# Design review: an antibody Fv against a Geodermatophilus excisionase-family protein

The target was the DNA binding domain-containing protein, excisionase family, from Geodermatophilus amargosae.

Target sequence: MASTRRPIPDGYVSIKQAAGILGCTAMTVYRMFERGQLQKLKDPRNRHNVLIKASEVRALASAEPVVV

Starting Fv, with each chain numbered sequentially: VH: QVQLVQSGAEVKKPGSSVKVSCKASGGTYSSFNIGWVRQAPGQGLEWVGSVLSNIELANYARKFQGRVTITADKSSNIAYMELTSLRFEDTAVYYCARLLEVDSEYDPGSLYWIMAVWGQGTTVTVSS VL: QSALTQPPSASGSPGQSVTISCTGTYNDVRNLNYISWYQQHAGKVPKLMIFEVSRRPSGVPDRFSGSKSGNTASLTVSGLQAEDEADYYCSSYGGLGVVFVFGGGTKLTVL

Co-folded model of the target and the binder:
């Protein structure tokens, strides 16, 4: 099944990809934007596309639990 | 049709390292994402690790943490799995599999990945 | 990492239905939304038969079906044929990152 969606540039992920990597819903990703836990970016060539820096998602996906 | 071709069989001594390659051919790719799964003789399938190449995210099963490194190069369509400090119990067939992005029906706001296309396997034998 | 438990074996006669179970931990029911099933004939590479509980890839016969209830996913093979004799593995996707877990596998014998 081929996708016709505009590709996400290397170094970024979509909201859907971030939700899948982080094990959460898209609504949770939106709440993370509101809380400053992720930076919401726009694709300058498609202003409806939201982008998230891969480095932010990778840091969250690779984090070890912190002992408190 | 996308095909995954893996490097040839390896015979290694305990304590050494092995690096298995996995090359994708026969298609146009927007991403190059690979999972690695092994199977010891007479045993079940065991996930080793995965990599999403465009964001350089690698994840490893806990038992391999510290001994395995998985990389992928989108420009060449080659992924590698390197396993160090080899033990006799690392004797297995090592498969690569292409991770295909899927829109979730259970969570329409999410994508996830499945292992849909598998390489032929690479036999690694650890023997003294 | 989550564990998936499968019976080590299952059997049925040609034409019958056989169900193979895959039980996860009680504390992470969401992981069972992303259960896949793989078929592996002796000496062959695994083949994806089911993903996301019940979705079938193109080319997989509809006599292979998947379901879940509570903390158990199931693969049902109806109209059992001799060629269905193989090992079957469930697998889950999930956790933090792109992470997979396999069940121990079930050897299906056609009597």
């Amino acid at each position: 099944m081929a996708s016709t969606r505009r590709p996400i540039p290397d170094g970024y992920v979509s909201i859907k990809q971030a939700a899948g990597i982080l094990g959460c819903t898209a609504m949770t990703v939106y709440r993370m934007f509101e809380r400053g836990q992720l930076q919401k970016l726009k694709d300058p060539r498609n202003r409806h596309n939201v982008l998230i820096k891969a480095s932010e998602v990778r840091a969250l996906a690779s984090a070890e639990p912190v002992v408190v | 049709q996308v095909q995954l071709v893996q490097s040839g069989a390896e015979v290694k001594k305990p304590g050494s390292s092995v690096k298995v390659s996995c090359k994708a051919s026969g298609g146009t790719y927007s991403s190059f994402n690979i999972g690695w799964v092994r199977q010891a003789p007479g045993q079940g399938l065991e996930w080793v690790g995965s990599v999403l190449s465009n964001i350089e995210l690698a994840n490893y099963a806990r038992k391999f943490q510290g001994r395995v490194t998985i990389t992928a190069d989108k420009s060449s369509n080659i992924a590698y799995m390197e396993l160090t400090s080899l033990r006799f119990e690392d004797t297995a067939v090592y498969y690569c599999a292409r991770l295909l992005e899927v829109d979730s029906e259970y969570d329409p706001g999410s994508l996830y990945w499945i292992m849909a296309v598998w390489g032929q396997g690479t036999t690694v034998t650890v023997s003294s | 990492q989550s564990a998936l438990t499968q019976p080590p074996s299952a059997s049925g006669s040609p034409g019958q239905s056989v169900t193979i179970s895959c039980t996860g931990t009680y504390n992470d029911v969401r992981n069972l939304n992303y259960i896949s099933w793989y078929q592996q004939h002796a000496g062959k590479v695994p083949k994806l038969m089911i993903f996301e509980v019940s979705r079938r890839p193109s080319g997989v016969p509809d006599r292979f079906s998947g379901s879940k209830s509570g903390n158990t996913a199931s693969l049902t093979v109806s109209g059992l044929q001799a060629e269905d004799e193989a090992d079957y593995y469930c697998s889950s996707y999930g956790g933090l990152g792109v992470v997979f877990v396999f069940g121990g596998g079930t050897k299906l014998t056609v009597l």

Every structure and every effect on binding described here came from computational prediction, and none was measured.

## The heavy-chain loops and target G11 to I21

In trial 1, the predicted effect of heavy-chain L52->I + S110->H on binding was a reduction. In CDR-H2, L52 had rested against target I21, whereas isoleucine found no steady partner. In CDR-H3, histidine lay against target G20 without serine's hydrogen bond to its backbone, and heavy-chain W113 lost contact with target Q17. Isoleucine's different branching may have fitted less well beside I21. The starting design remained the template, meaning the best design so far, on which each trial was built.

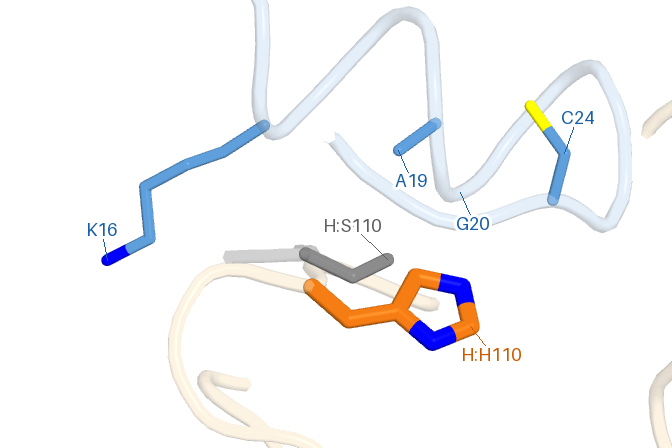
Heavy-chain S110->H beside target K16, A19, G20 and C24, with the old side chain gray, the new one orange and target residues blue. Dashes in these pictures mark polar contacts in a single prediction; only those that persist from model to model count as bonds in the text.

Under the heavy-chain N54->D + E101->Y variant of trial 2, interaction with the target was predicted to be strongly disfavoured. N54 had shared a backbone hydrogen bond with target G11, and E101 had hydrogen-bonded to target Q17. The variant could not be placed reliably on the target. A bulky tyrosine may not have fitted beside Q17, or the new aspartate may have been repelled by target D10.

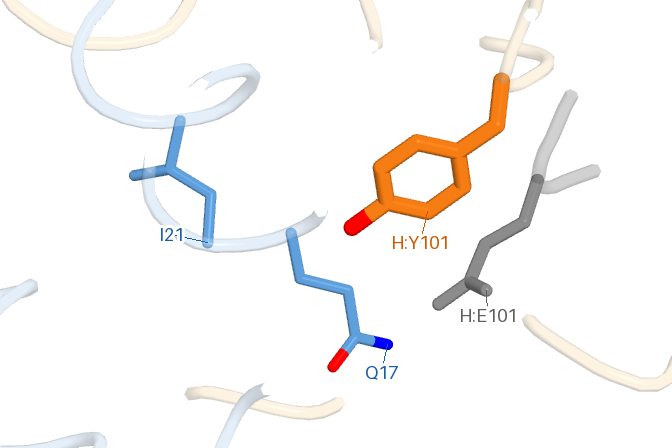
Heavy-chain E101->Y with target Q17 and I21.

## The light-chain loops and target I21 to G23

Light-chain R30->W + G97->N, applied in trial 3, yielded a much looser predicted binder. R30 in CDR-L1 had lain against target G23 and bonded to its backbone, while G97 in CDR-L3 had made a backbone-to-backbone hydrogen bond with target I21. No dependable bound structure emerged. Glycine lets two backbones approach closely, so an added side chain may have obstructed that bond, though losing the arginine could also explain the result.

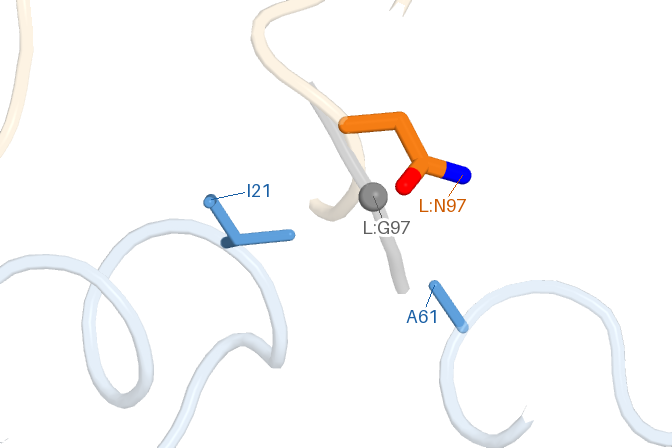
Light-chain G97->N with target I21 and A61.

## CDR-H3 and its neighbours around target K16 to I21

For heavy-chain N54->K + D103->R, trial 4 computed far weaker binding. The template had a backbone bond from N54 to target G11 and salt bridges from D103 to target R5 and K16. The variant's position was too uncertain to assign contacts. Placing arginine beside those positive target residues plausibly turned attraction into repulsion, with the lysine's share unknown.

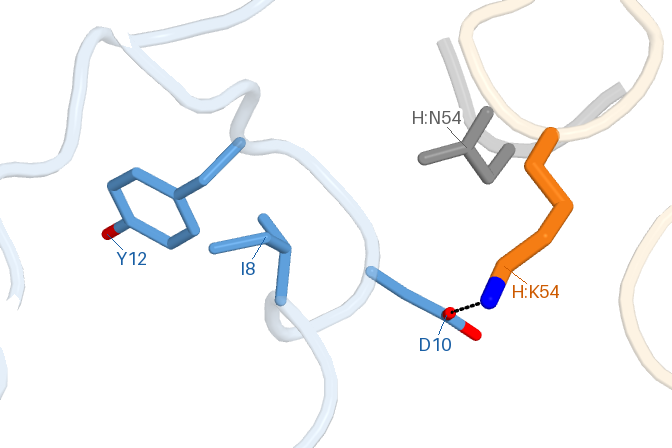
Heavy-chain N54->K with target I8, D10 and Y12.

Heavy-chain L57->E + L111->A, in trial 5, seemed to hurt predicted binding badly. L57 had sat against target I21 and R58, and L111 had lain along target K16 and Q17 while bonding to the K16 backbone. The prediction gave no trustworthy arrangement for the variant. One swap put a charge beside hydrophobic I21 and the other removed most of a contacting side chain, so either could have been costly.

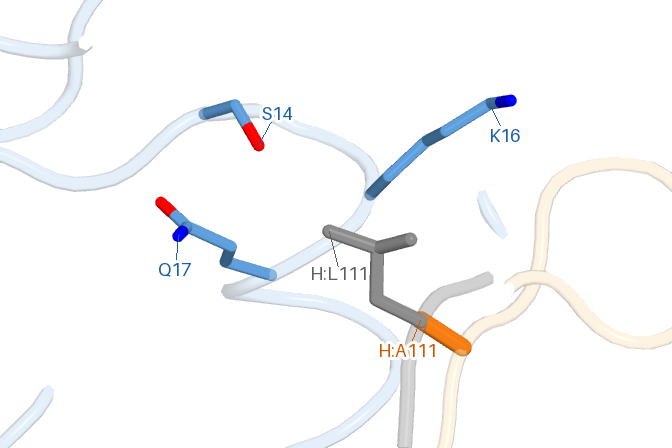
Heavy-chain L111->A, overlaid on the template's pose, with target S14, K16 and Q17.

In trial 6, the modelled effect of heavy-chain D103->E + light-chain Y93->W was a large reduction in binding. Glutamate kept the salt bridge to target K16 but not the one to R5. Tryptophan leaned on target G20 without tyrosine's hydrogen bond to its backbone, and heavy-chain W113 lost target Q17. Both swaps preserved the side chain's general character, which suggested that exact geometry, perhaps that of the tyrosine hydroxyl, mattered.

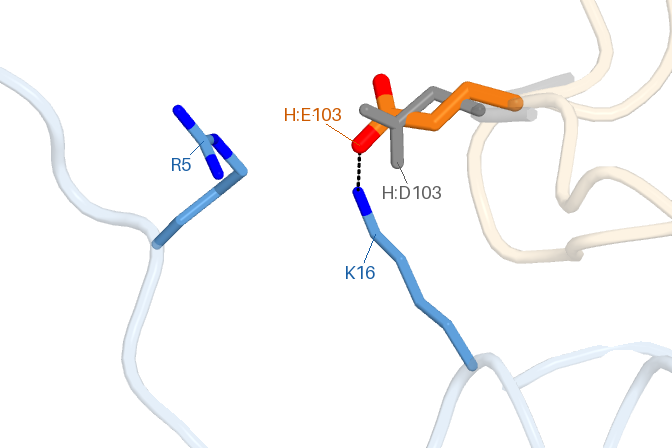
Heavy-chain D103->E with target R5 and K16.

Under heavy-chain G109->N + S110->V, in trial 7, interaction was predicted to be favoured. Asparagine, like the glycine before it, only grazed target K16, A19 and A26. Valine gave up serine's hydrogen bond to the target G20 backbone and settled against A19. A small hydrophobic side chain may have suited that alanine's methyl group, although neither swap was tested alone. Both were carried into the new template.

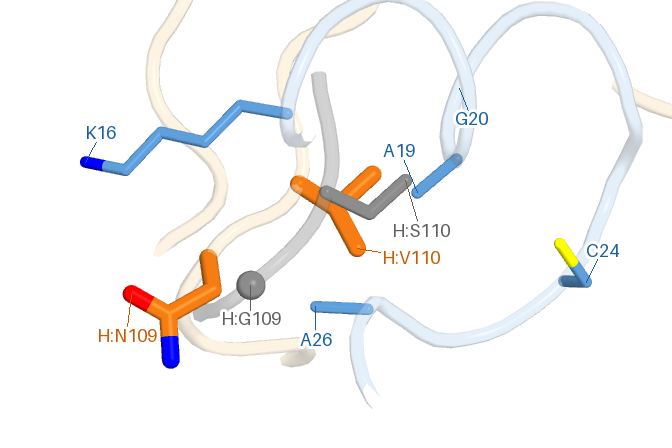
Heavy-chain G109->N + S110->V with target K16, A19, G20, C24 and A26.

## The hydrophobic surface around target V13, L22 and A61

Heavy-chain I55->V + light-chain L96->T, applied in trial 8, yielded a far looser binder in the prediction. Valine kept the backbone hydrogen bond to target R58 but shifted from V13 and A54 to I21 and R58. Threonine retained target A61 and lost L22.

The changes spread along the heavy chain: L57 left target I21, V110 left target A19 and L111 lost its backbone bond to target K16. New contacts with target A26 and G20 did not compensate. The shorter side chains probably filled this hydrophobic surface less well.

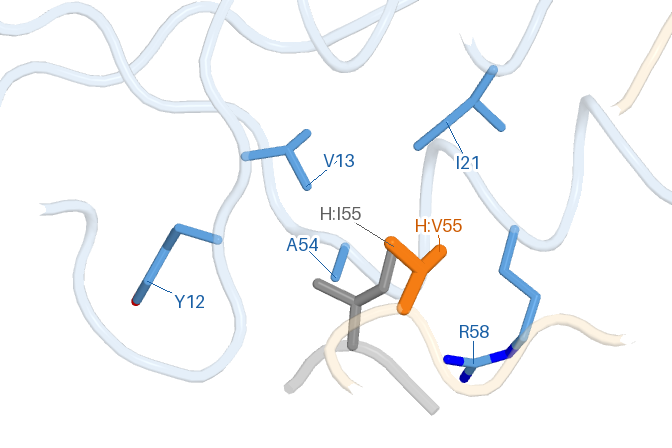
Heavy-chain I55->V with target Y12, V13, I21, A54 and R58.

Light-chain Y93->N + L96->P, in trial 9, appeared to harm modelled binding severely. Asparagine lost tyrosine's bond to the target G20 backbone, presumably for lack of reach. Where leucine had covered target L22 and A61, proline only skimmed I21, L22 and G23. Heavy-chain I55 again moved from target V13 to I21, and heavy-chain L57 and V110 lost contacts, suggesting that CDR-L3 helped to seat both chains.

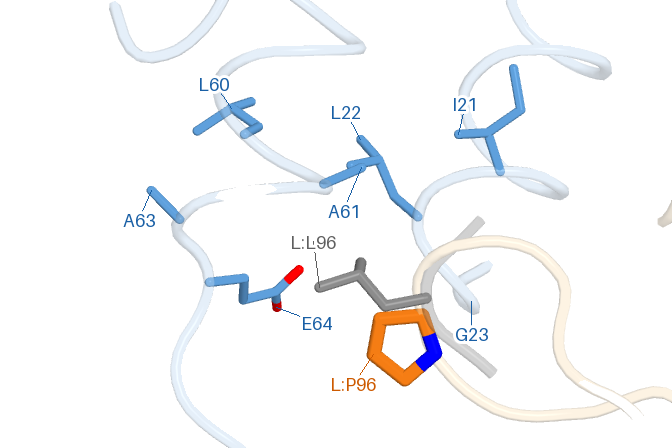
Light-chain L96->P with target residues including I21, L22, G23, L60 and A61.

## CDR-H2 and the target loop from P9 to V13

For heavy-chain N54->R + D103->H, trial 10 computed tighter binding. In place of asparagine's backbone bond to target G11, arginine hydrogen-bonded to the backbone of target P9 and Y12 and lay against D10. Histidine only brushed target K16, with which aspartate had formed a salt bridge, and heavy-chain V110 eased off target A19. Arginine's reach may have helped, but the paired swaps left the credit unresolved. This variant became the template.

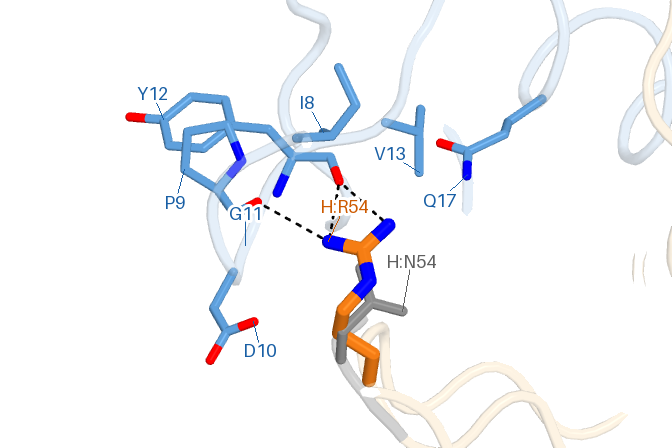
Heavy-chain N54->R with target I8 through V13 and Q17.

In trial 11, the predicted effect of heavy-chain R54->N + N109->G, judged against the template, was about neutral. N54 returned to its backbone bond with target G11, G109 gave up asparagine's close contact with target A26, and the backbone of heavy-chain P108 gained a bond to target K16.

This variant differed from the start only by heavy-chain H103 and V110, so that pair appeared sufficient for the gain, in a way the contacts did not explain. The template kept R54 and N109.

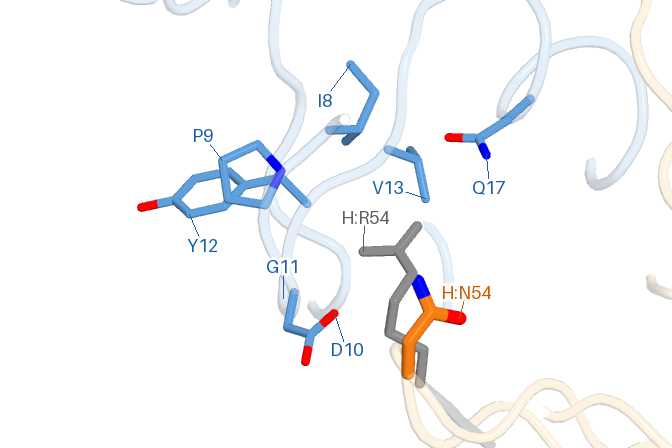
Heavy-chain R54->N with target I8 through V13 and Q17.

Under heavy-chain R54->V + light-chain G95->R, in trial 12, interaction was expected to be heavily disfavoured. Valine lost the hold on target P9, D10 and Y12 and scarcely reached G11. Light-chain R95, like glycine, stayed at the fringe of target I21 to G23. Light-chain V98 gained contact with target I21 as heavy-chain L57 lost it, and heavy-chain W113 moved from target Q17 to G20. Since R54 had seemed replaceable, valine's branching or a crowded CDR-L3 may have been responsible.

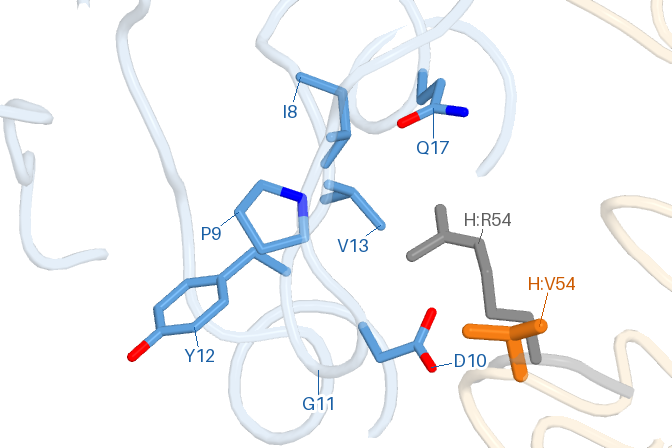
Heavy-chain R54->V with target I8 through V13 and Q17.

Heavy-chain I55->F + N59->S, applied in trial 13, yielded a looser predicted binder. Phenylalanine kept isoleucine's contacts with target V13, A54 and R58 and added Q17, while serine lost asparagine's hydrogen bond to the target A61 backbone. Neighbouring heavy-chain R54 formed a salt bridge with target D10 but released target Y12. Serine may have been too short, or the ring may have nudged CDR-H2 out of position.

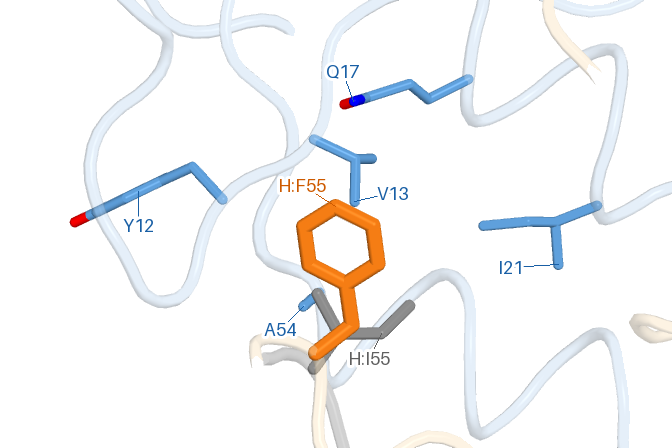
Heavy-chain I55->F with target Y12, V13, Q17, I21 and A54.

## CDR-H3 and CDR-L3 along target K16 to L22

Heavy-chain L111->K + light-chain L96->N, in trial 14, seemed to hurt computed binding greatly. L111 had lined target K16 and Q17, and L96 had covered target L22 and A61. No reliable complex was obtained for the variant. Lysine may have been repelled by K16, and polar asparagine was probably a poor match for the hydrophobic patch.

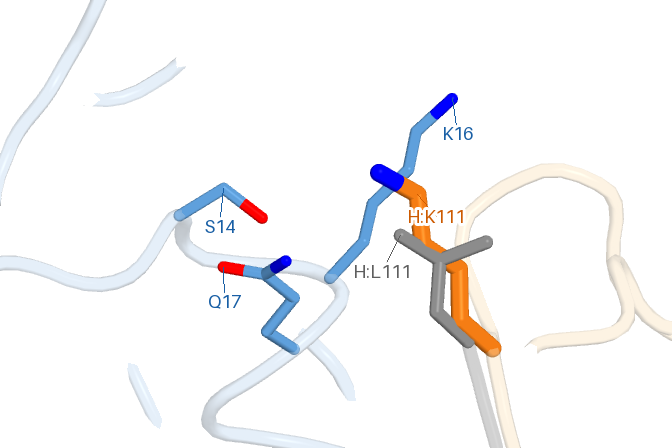
Heavy-chain L111->K, overlaid on the template's pose, with target S14, K16 and Q17.

For heavy-chain E101->D + W113->F, trial 15 computed much weaker binding. Aspartate lost glutamate's hydrogen bond to target Q17. Tryptophan had spanned target Q17 and I21, whereas phenylalanine made only glancing contact with I21, from which heavy-chain L57 also withdrew. Charge and aromatic character were preserved, so the likely problem was insufficient reach at one or both positions.

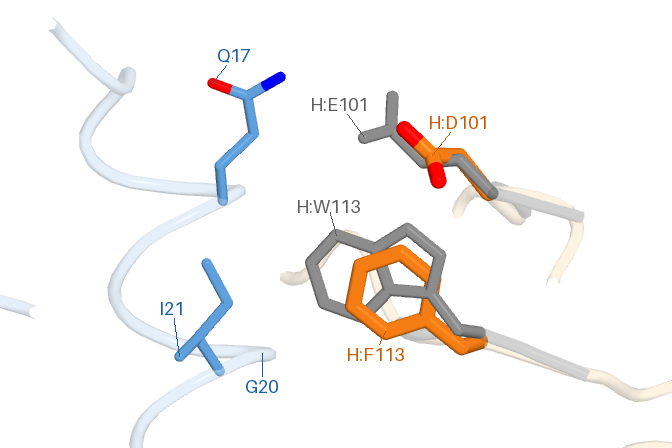
Heavy-chain E101->D + W113->F with target Q17, G20 and I21.

In trial 16, the effect of heavy-chain V110->N + light-chain G97->L was a large predicted reduction in binding. V110 had been only loosely in touch with target K16, A19, G20 and C24, while G97 had bonded to the target I21 backbone. The variant's binding position remained unresolved. As in trial 3, a side chain at light-chain 97 may have blocked a close backbone approach.

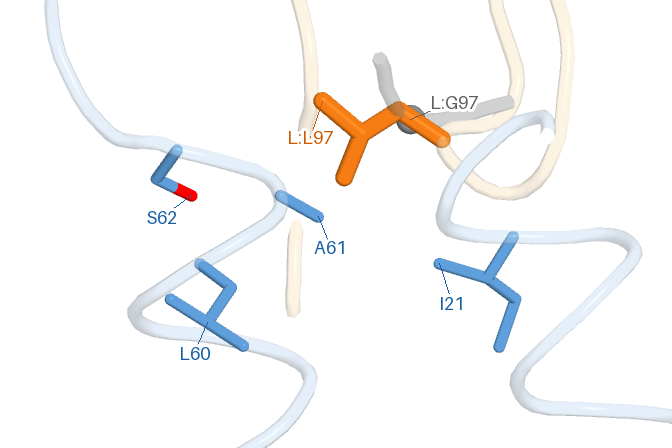
Light-chain G97->L, overlaid on the template's pose, with target I21, L60, A61 and S62.

## CDR-H2 and CDR-L3 along target R58 to P65

Under heavy-chain L57->Q + light-chain L96->F, in trial 17, modelled interaction was strongly disfavoured. Glutamine kept leucine's contacts with target I21 and R58 but lost A61. Phenylalanine left target L22 and A61 for P65. The ring may have been too large for leucine's niche, and uncovering A61 from both sides probably contributed.

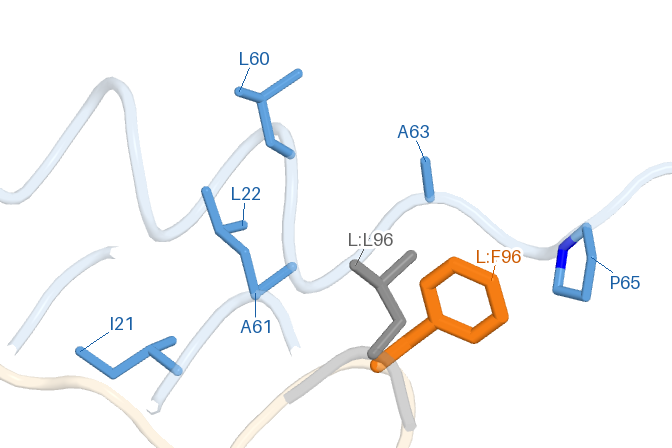
Light-chain L96->F with target I21, L22, L60, A61, A63 and P65.

Heavy-chain L57->H + light-chain L96->P, applied in trial 18, yielded a far looser predicted binder. Histidine kept target R58 and A61 and gained a hydrogen bond to S62, but lost I21. Proline held target L22 without A61. Heavy-chain I55 slid from target V13 to I21, and heavy-chain R54 from target D10 to V13. The new polar contact apparently could not replace the fit of the leucines.

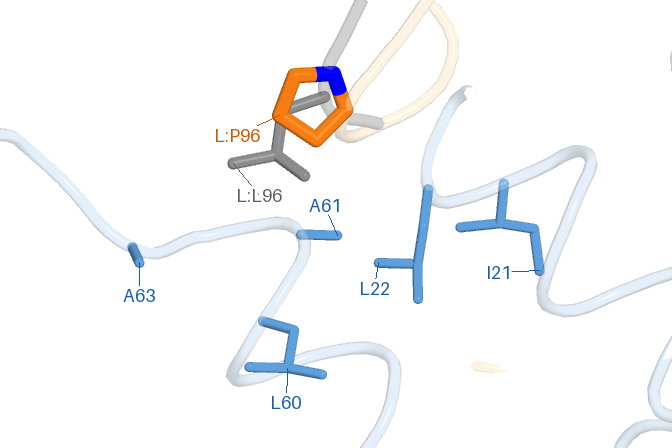
Light-chain L96->P with target I21, L22, L60, A61 and A63.

## The interface as a whole

The best design overall was the template from trial 10, which carried heavy-chain N54->R + D103->H + G109->N + S110->V and an unchanged light chain. It was predicted to bind better than the start, with a confidently modelled interface.

Final sequence: VH: QVQLVQSGAEVKKPGSSVKVSCKASGGTYSSFNIGWVRQAPGQGLEWVGSVLSRIELANYARKFQGRVTITADKSSNIAYMELTSLRFEDTAVYYCARLLEVHSEYDPNVLYWIMAVWGQGTTVTVSS VL: QSALTQPPSASGSPGQSVTISCTGTYNDVRNLNYISWYQQHAGKVPKLMIFEVSRRPSGVPDRFSGSKSGNTASLTVSGLQAEDEADYYCSSYGGLGVVFVFGGGTKLTVL

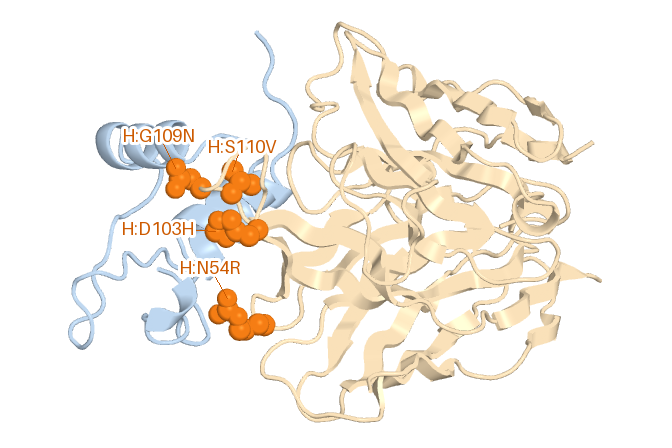
The whole final complex, with the target pale blue, the binder pale orange and the side chains that differ from the start as orange spheres.

The predictions favoured closely fitted hydrophobic side chains over the target helices bearing I21 and A61. In the heavy chain, these were L52 and L57 on target I21, I55 on target V13 and A54, L111 along target K16 and Q17, and W113 across target Q17 and I21. Light-chain L96 completed the cover at target L22 and A61.

Around that core, they favoured hydrogen bonds with sufficient reach: heavy-chain E101 to target Q17, heavy-chain N59 to the target A61 backbone, and light-chain Y93 to the target G20 backbone. Light-chain G97 allowed a backbone bond to target I21. Heavy-chain K74 formed a salt bridge with target D10 but was never varied.

Room for predicted improvement lay at the rim, with histidine at heavy-chain 103 and valine at 110. Alongside those, heavy-chain R54 with N109 performed about as well as N54 with G109.

Because all swaps came in pairs, each single-position preference remained an inference. Within that limit, the predictions favoured avoiding polar, shortened or bulkier replacements in the hydrophobic core, shorter hydrogen-bonding side chains, any side chain at light-chain 97, and arginine or lysine facing target K16.